# Nanobody replacements against an RNA-binding S4 domain-containing protein

The target is an RNA-binding S4 domain-containing protein from Bacteroidota.

Target sequence: MLEGDKVRIDKWLWAVRIFKTRSLAAEACNKGHVKIGDIPVKASREVRLGEVIKVRLAPIERQYRVKELTDKRMSAPLAVNFVEDITPQEQFDLLNAARAYGFEYREKGSGRPTKRDRRMIDRMKNYEED

Starting nanobody, numbered sequentially along the chain: QVQLQESGGGLVQAGGSLRLSCAASGNIPSTAVMGWYRQAPGKEREFVASITRSGNTNYADSVKGRFTISRDNAKNTVYLQMNSLKPEDTAVYYCAVIELVGSGGDDDYYYWGQGTQVTVSS

Every structure and every effect on binding described here is computed, not measured.

## Asp108 to Val

Judged against the starting nanobody, our initial template, Asp108 to Val confers greatly diminished predicted binding. This CDR3 aspartate hydrogen-bonds to both the backbone and side chain of target Ser75 and rests against target Met74 and Leu78. Valine's side chain cannot make those bonds, which may be why the candidate has no reliable binding pose.

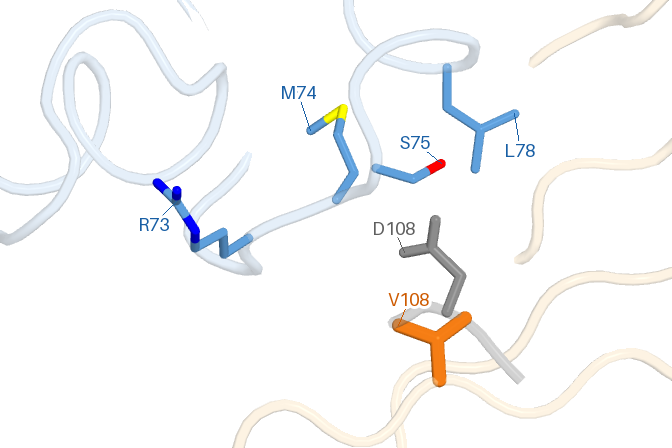
Asp108 to Val overlaid on the template's pose, with the old side chain gray, the new one orange, and target Arg73, Met74, Ser75 and Leu78 blue. Only one of the repeated predictions is pictured each time, with dashes for its possible hydrogen bonds; the discussion ignores those that don't recur across predictions.

## Gly102 to Tyr

Flagging Gly102 to Tyr: predicted to bind far more loosely than the template. Gly102, in CDR3, makes a backbone-to-backbone hydrogen bond with target Arg73, whereas the tyrosine candidate cannot be placed with confidence. That close approach probably depends on glycine's small size or backbone freedom.

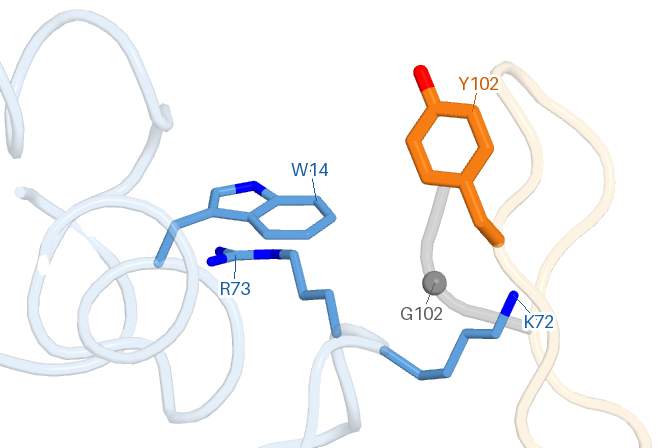
Gly102 to Tyr overlaid on the template's pose, beside target Trp14, Lys72 and Arg73.

## Ile98 to Phe, Leu100 to Asn and Asp108 to Ser

Checked Ile98 to Phe, Leu100 to Asn and Asp108 to Ser in silico; this looks like a major downgrade. In the template's CDR3, Ile98 touches target Leu78, Leu100 lies against target Lys72, Met74 and Phe82, and Asp108 bonds to target Ser75. No dependable pose emerges for the candidate. Added bulk, lost hydrophobic contact and a shorter hydrogen-bonding side chain could all contribute.

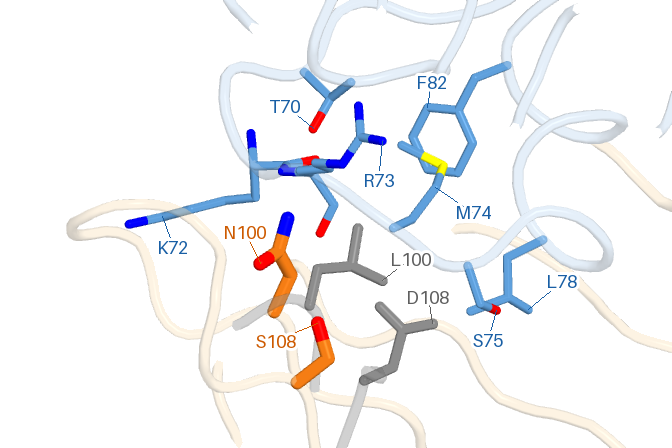
Leu100 to Asn and Asp108 to Ser on the template's pose, near target Lys72, Met74, Ser75, Leu78 and Phe82.

## Thr52 to Ser, Asn56 to Asp and Gly105 to Thr

Relative to the template, Thr52 to Ser, Asn56 to Asp and Gly105 to Thr confer much weaker predicted binding. CDR2 residues Thr52 and Asn56 both hydrogen-bond to target Glu68, while Gly105 in CDR3 only grazes target Arg73. An acid beside that glutamate is a plausible problem, but the new pose is uncertain and this candidate cannot separate the replacements.

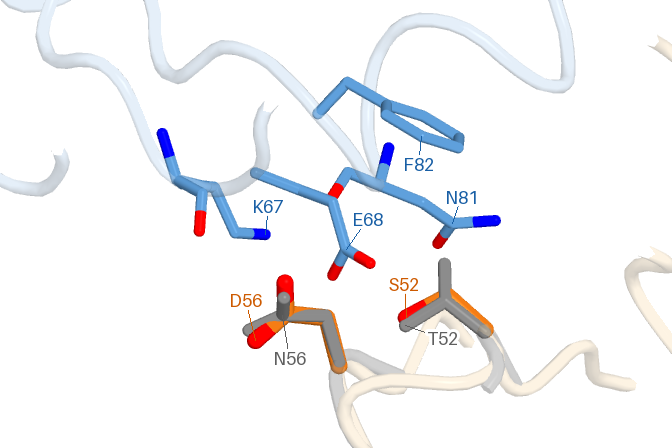
Thr52 to Ser and Asn56 to Asp on the template's pose, with target Lys67, Glu68, Asn81 and Phe82.

## Ile98 to Leu and Asp108 to Gly

Flagging Ile98 to Leu with Asp108 to Gly: expected to be much looser than the template. Both original residues touch target Leu78, and the candidate yields no trustworthy complex. Leucine stays hydrophobic, but glycine removes the side chain that bonds to target Ser75. That fits the earlier loss with valine at 108, although leucine may also play a part.

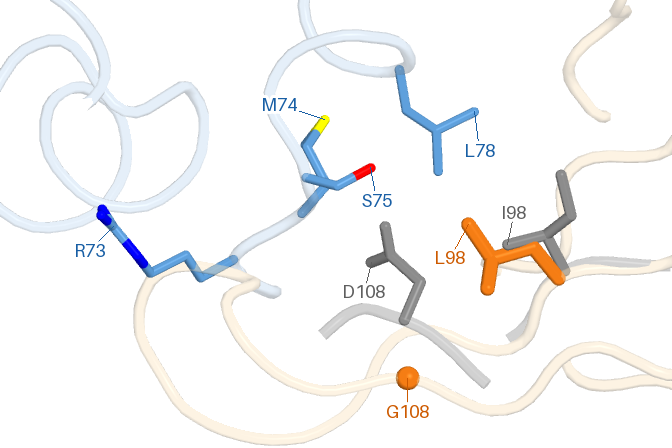
Asp108 to Gly and Ile98 to Leu on the template's pose, with target Arg73, Met74, Ser75 and Leu78.

## Asn56 to Asp

Checked Asn56 to Asp alone in silico; it looks like a severe downgrade. Asn56 leans on target Lys67 and hydrogen-bonds to its backbone and to target Glu68. With aspartate, no convincing pose is found. Swapping an amide donor for a negative charge likely breaks bonds and repels the glutamate, which could also account for the earlier combination containing this replacement.

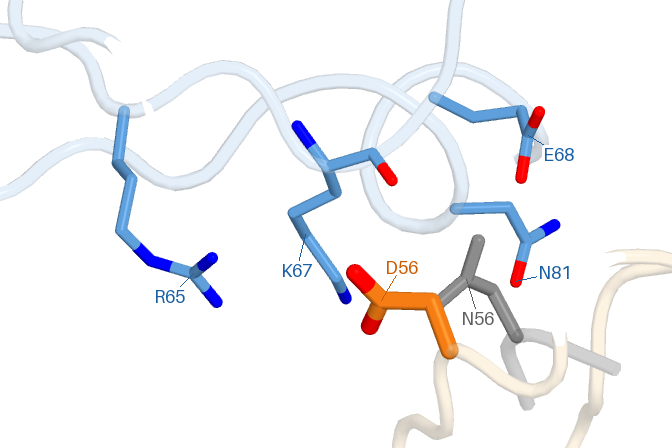
Asn56 to Asp, with target Arg65, Lys67, Glu68 and Asn81.

## Asn56 to Glu, Asn58 to Phe and Leu100 to Tyr

Judged against the template, Asn56 to Glu, Asn58 to Phe and Leu100 to Tyr sharply diminish predicted binding. Position 56 again brings an acid toward target Glu68. Aromatic rings replace Asn58, a CDR2 residue touching target Val80 and Asn81, and Leu100, which sits against target Met74. Repulsion and crowding are both possible, but the new contacts are too uncertain to tell.

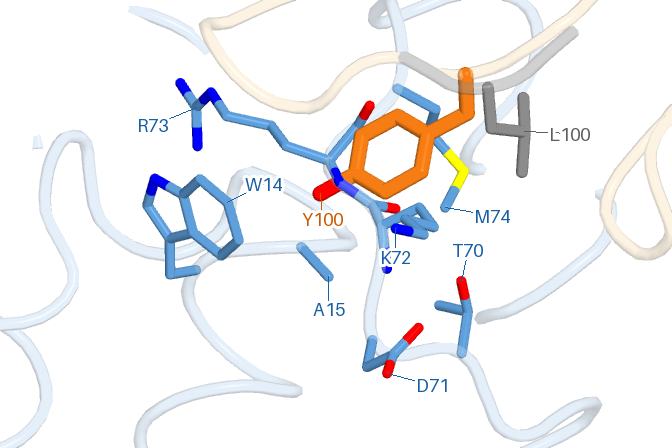
Leu100 to Tyr on the template's pose, with target Trp14, Ala15 and Thr70 through Met74.

## Asp106 to Glu

Flagging Asp106 to Glu: predicted to bind more tightly than the template. This CDR3 replacement keeps the charge and adds a methylene group. Neither residue makes a consistent contact with the target, so the contacts do not explain the gain. This candidate becomes the template.

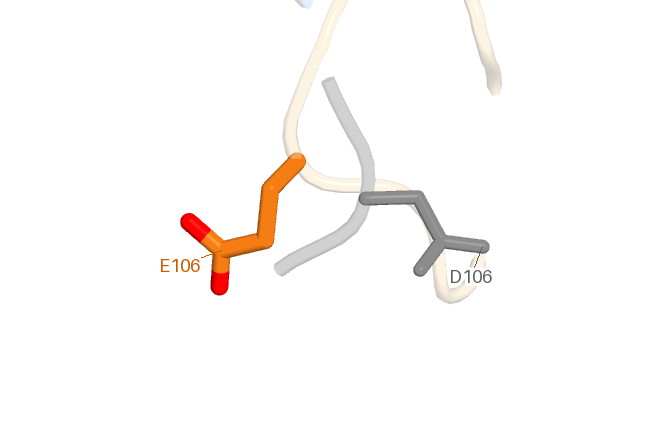
Asp106 to Glu, with no target residue close enough to be drawn.

## Thr31 to Leu, Ser54 to Arg and Leu100 to Pro

Checked Thr31 to Leu, Ser54 to Arg and Leu100 to Pro in silico; this looks like a binder upgrade. In CDR1, Thr31 only brushes target Lys72, whereas leucine settles against target Met1, Thr70 and Lys72. In CDR2, arginine exchanges serine's hydrogen bond to target Glu68 for a salt bridge and also reaches target Leu49. In CDR3, proline keeps the contact with target Met74 and trades target Phe82 for Leu78.

Elsewhere, binder Val33 gains contact with target Asn81, while binder Thr52 and Asn58 lose their packing against target Phe82 and Val80, respectively. More buried surface, complementary charge and a stiffer loop could each help, but none is tested alone. All three replacements enter the template.

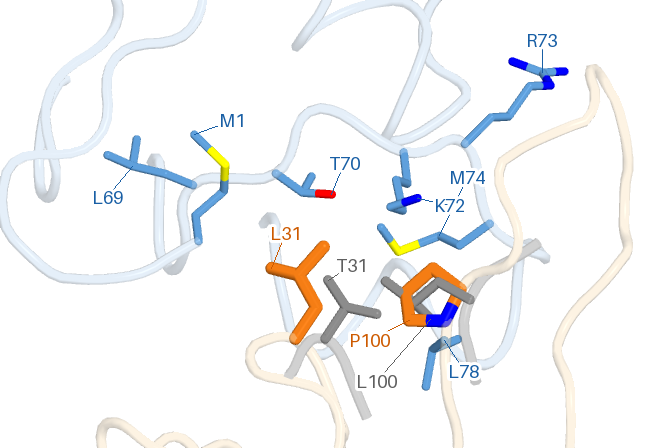
Leu100 to Pro and Thr31 to Leu, near target Met1, Thr70, Lys72, Met74 and Leu78.

## Val33 to Tyr, Ser50 to Thr and Arg54 to His

Compared with the updated template, Val33 to Tyr, Ser50 to Thr and Arg54 to His confer far poorer predicted binding. Val33 in CDR1 nestles against target Leu78, Asn81 and Phe82, Ser50 in CDR2 hydrogen-bonds to target Asn81, and Arg54 pairs with target Glu68. The candidate has no well-defined pose. Tyrosine or threonine may crowd the target helix, and the shorter, mostly neutral histidine may lose the salt bridge.

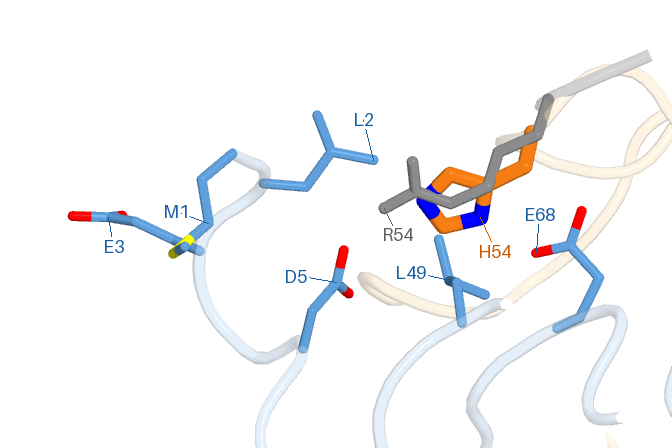
Arg54 to His, with target Met1, Leu2, Glu3, Asp5, Leu49 and Glu68.

## Ser30 to Asn and Gly105 to Ala

Flagging Ser30 to Asn with Gly105 to Ala: predicted binding is about the same as the template's. Either residue at CDR1 position 30 touches target Leu2. Gly105 skims target Arg17, Arg73, Met74 and Ser75, and alanine retains only the light touch on Arg17. These modest changes seem tolerated, but neither is carried forward.

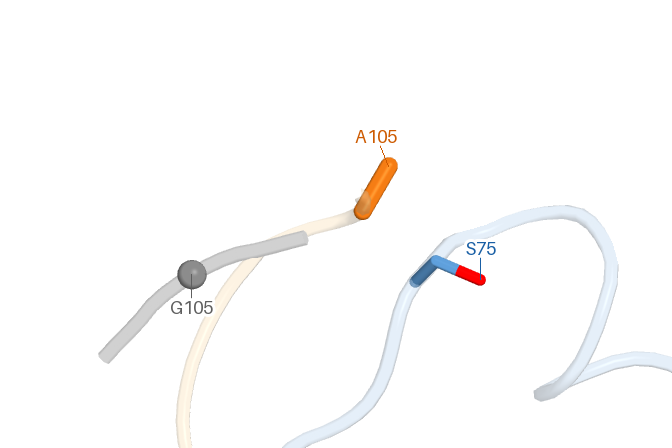
Gly105 to Ala near target Ser75, with the old binder laid onto the new pose.

## Ser50 to Lys and Asn58 to Met

Checked Ser50 to Lys with Asn58 to Met in silico; the pair looks like a large downgrade. Lysine gives up serine's hydrogen bond to target Asn81, lying against that residue and bonding to the backbone of target Pro77 instead. Methionine packs against target Val80, which Asn58 now hardly reaches. However, the pose shifts and binder Val33 loses its contact with target Asn81. The longer side chains may win their contacts at the expense of the overall fit.

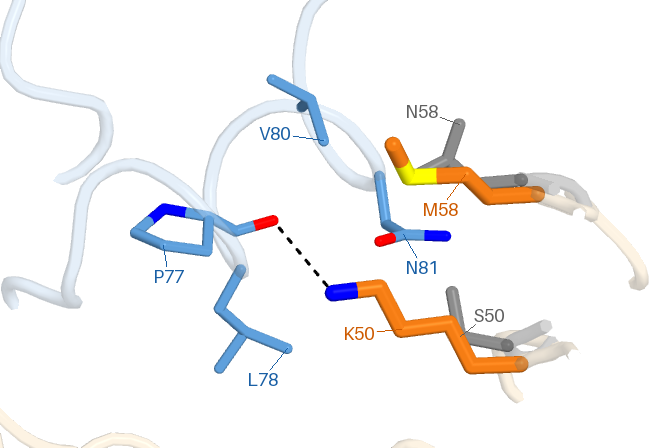
Ser50 to Lys and Asn58 to Met, with target Pro77, Leu78, Val80 and Asn81.

## Ile98 to Val

Judged against the template, Ile98 to Val confers essentially no change in predicted binding. Both branched hydrophobic side chains contact target Leu78, suggesting that isoleucine's extra carbon adds little. The template keeps Ile98.

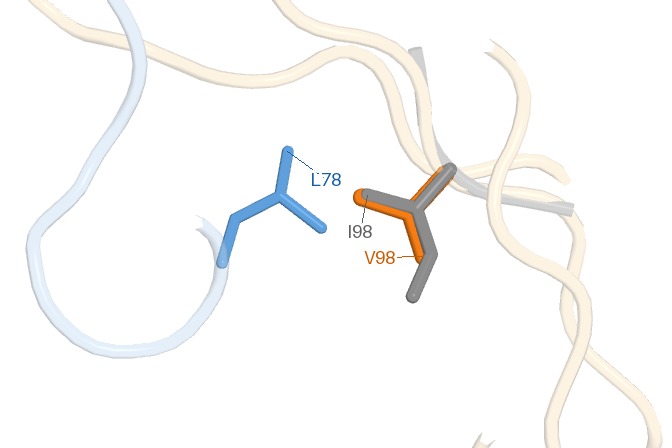
Ile98 to Val beside target Leu78.

## Thr52 to Ala and Gly102 to Leu

Flagging Thr52 to Ala with Gly102 to Leu: modelled as far looser than the template. Alanine cannot reproduce threonine's hydrogen bond to target Glu68 and offers less surface to target Asn81. Leucine adds bulk where Gly102 meets the backbone of target Arg73, echoing the tyrosine candidate. Either replacement could explain the lack of a credible pose.

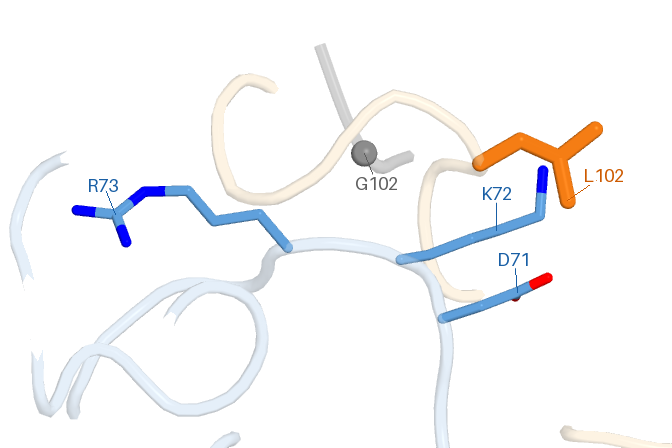
Gly102 to Leu on the template's pose, with target Asp71, Lys72 and Arg73.

## Gly104 to Ser

Checked Gly104 to Ser in silico; it looks like a wash. Both residues make only glancing contact with target Arg73, so this CDR3 position appears to have room for a small side chain without benefiting from it. The template stays as it is.

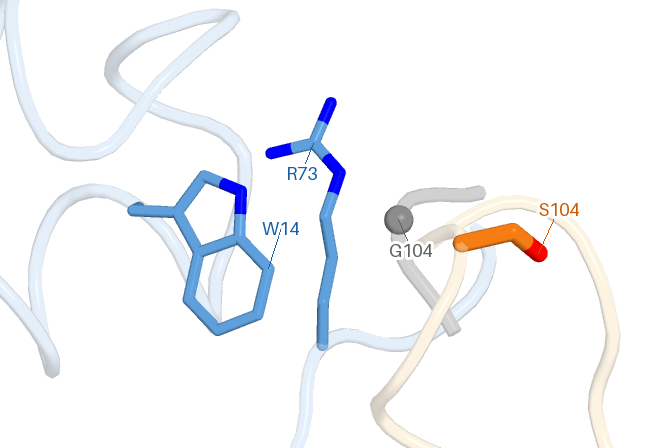
Gly104 to Ser, with target Trp14 and Arg73.

## Ala32 to Gly and Ile98 to Val

Set against the template, Ala32 to Gly with Ile98 to Val confers improved predicted binding. CDR1 position 32 has no persistent target contact before or after, and position 98 still touches target Leu78. Since Ile98 to Val alone is about neutral, the gain seems to need Gly32, by itself or together with the valine. The contacts do not show why. Both replacements join the template.

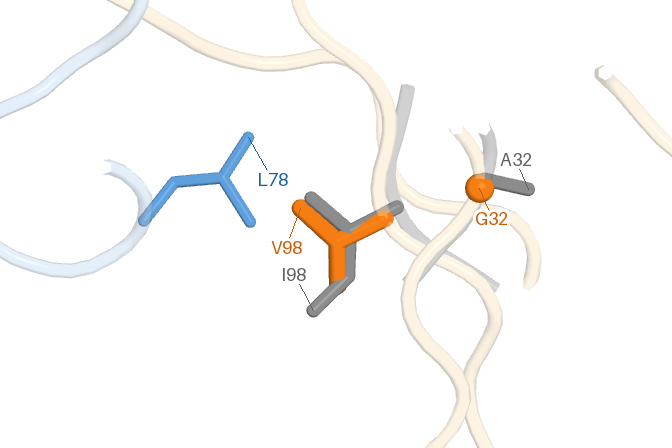
Ile98 to Val and Ala32 to Gly, with target Leu78.

## Val33 to Asn

Flagging Val33 to Asn: expected to bind much more loosely than the template. Valine fits against target Leu78, Asn81 and Phe82, while the asparagine candidate finds no reliable placement. Burying a polar amide on this largely hydrophobic patch is probably costly, and Val33 stays.

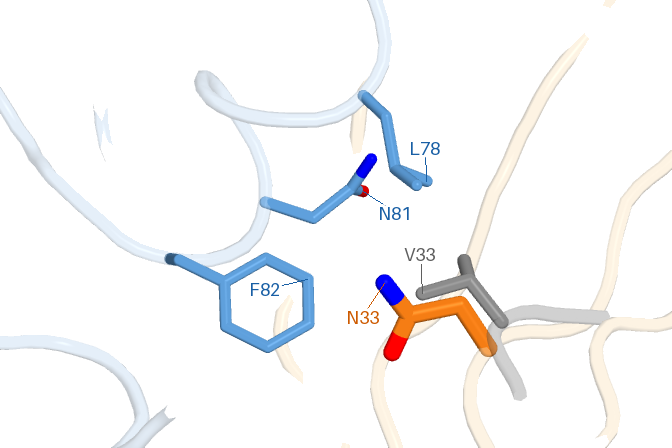
Val33 to Asn on the template's pose, with target Leu78, Asn81 and Phe82.

## The best design overall

The best design carries Thr31 to Leu, Ala32 to Gly, Ser54 to Arg, Ile98 to Val, Leu100 to Pro and Asp106 to Glu. Its predicted binding is far better than the starting nanobody's, with moderate confidence in the modelled interface.

Final sequence: QVQLQESGGGLVQAGGSLRLSCAASGNIPSLGVMGWYRQAPGKEREFVASITRRGNTNYADSVKGRFTISRDNAKNTVYLQMNSLKPEDTAVYYCAVVEPVGSGGEDDYYYWGQGTQVTVSS

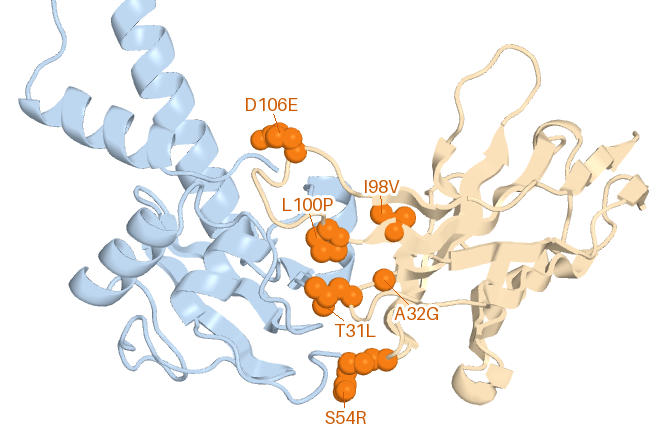
The whole final complex, with the target pale blue, the binder pale orange and the side chains that differ from the start as orange spheres.

## What this target wants from a binder

The predictions favor compact hydrophobic side chains against target Met74, Leu78 and Phe82, supplied by binder Val33, Val98 and Pro100. Binder Leu31 extends the packing to target Thr70 and Lys72. Around target Glu68, they favor hydrogen-bond donors at binder Thr52 and Asn56, alongside Arg54. That arginine packs against target Leu49 and Glu68 in the final model, although its earlier salt bridge is not seen there. Leu31, Arg54 and Pro100 are supported only as a group.

The favored polar contacts also include a small binder Ser50 against target Asn81 and binder Asp108 against target Ser75. In the final model, binder Gly104 makes a backbone bond to target Arg73, and Gly105 does so to target Arg17 and Ser75, though both positions tolerate a small replacement on an earlier template. Binder Glu106 and Gly32, the latter tested with Val98, are favored despite making no steady contact.

The predictions argue against an acid at binder position 56, a polar amide at 33, bulk at 102 and losing the aspartate at 108. Long side chains at 50 and 58 together are also disfavored, even though they make new contacts.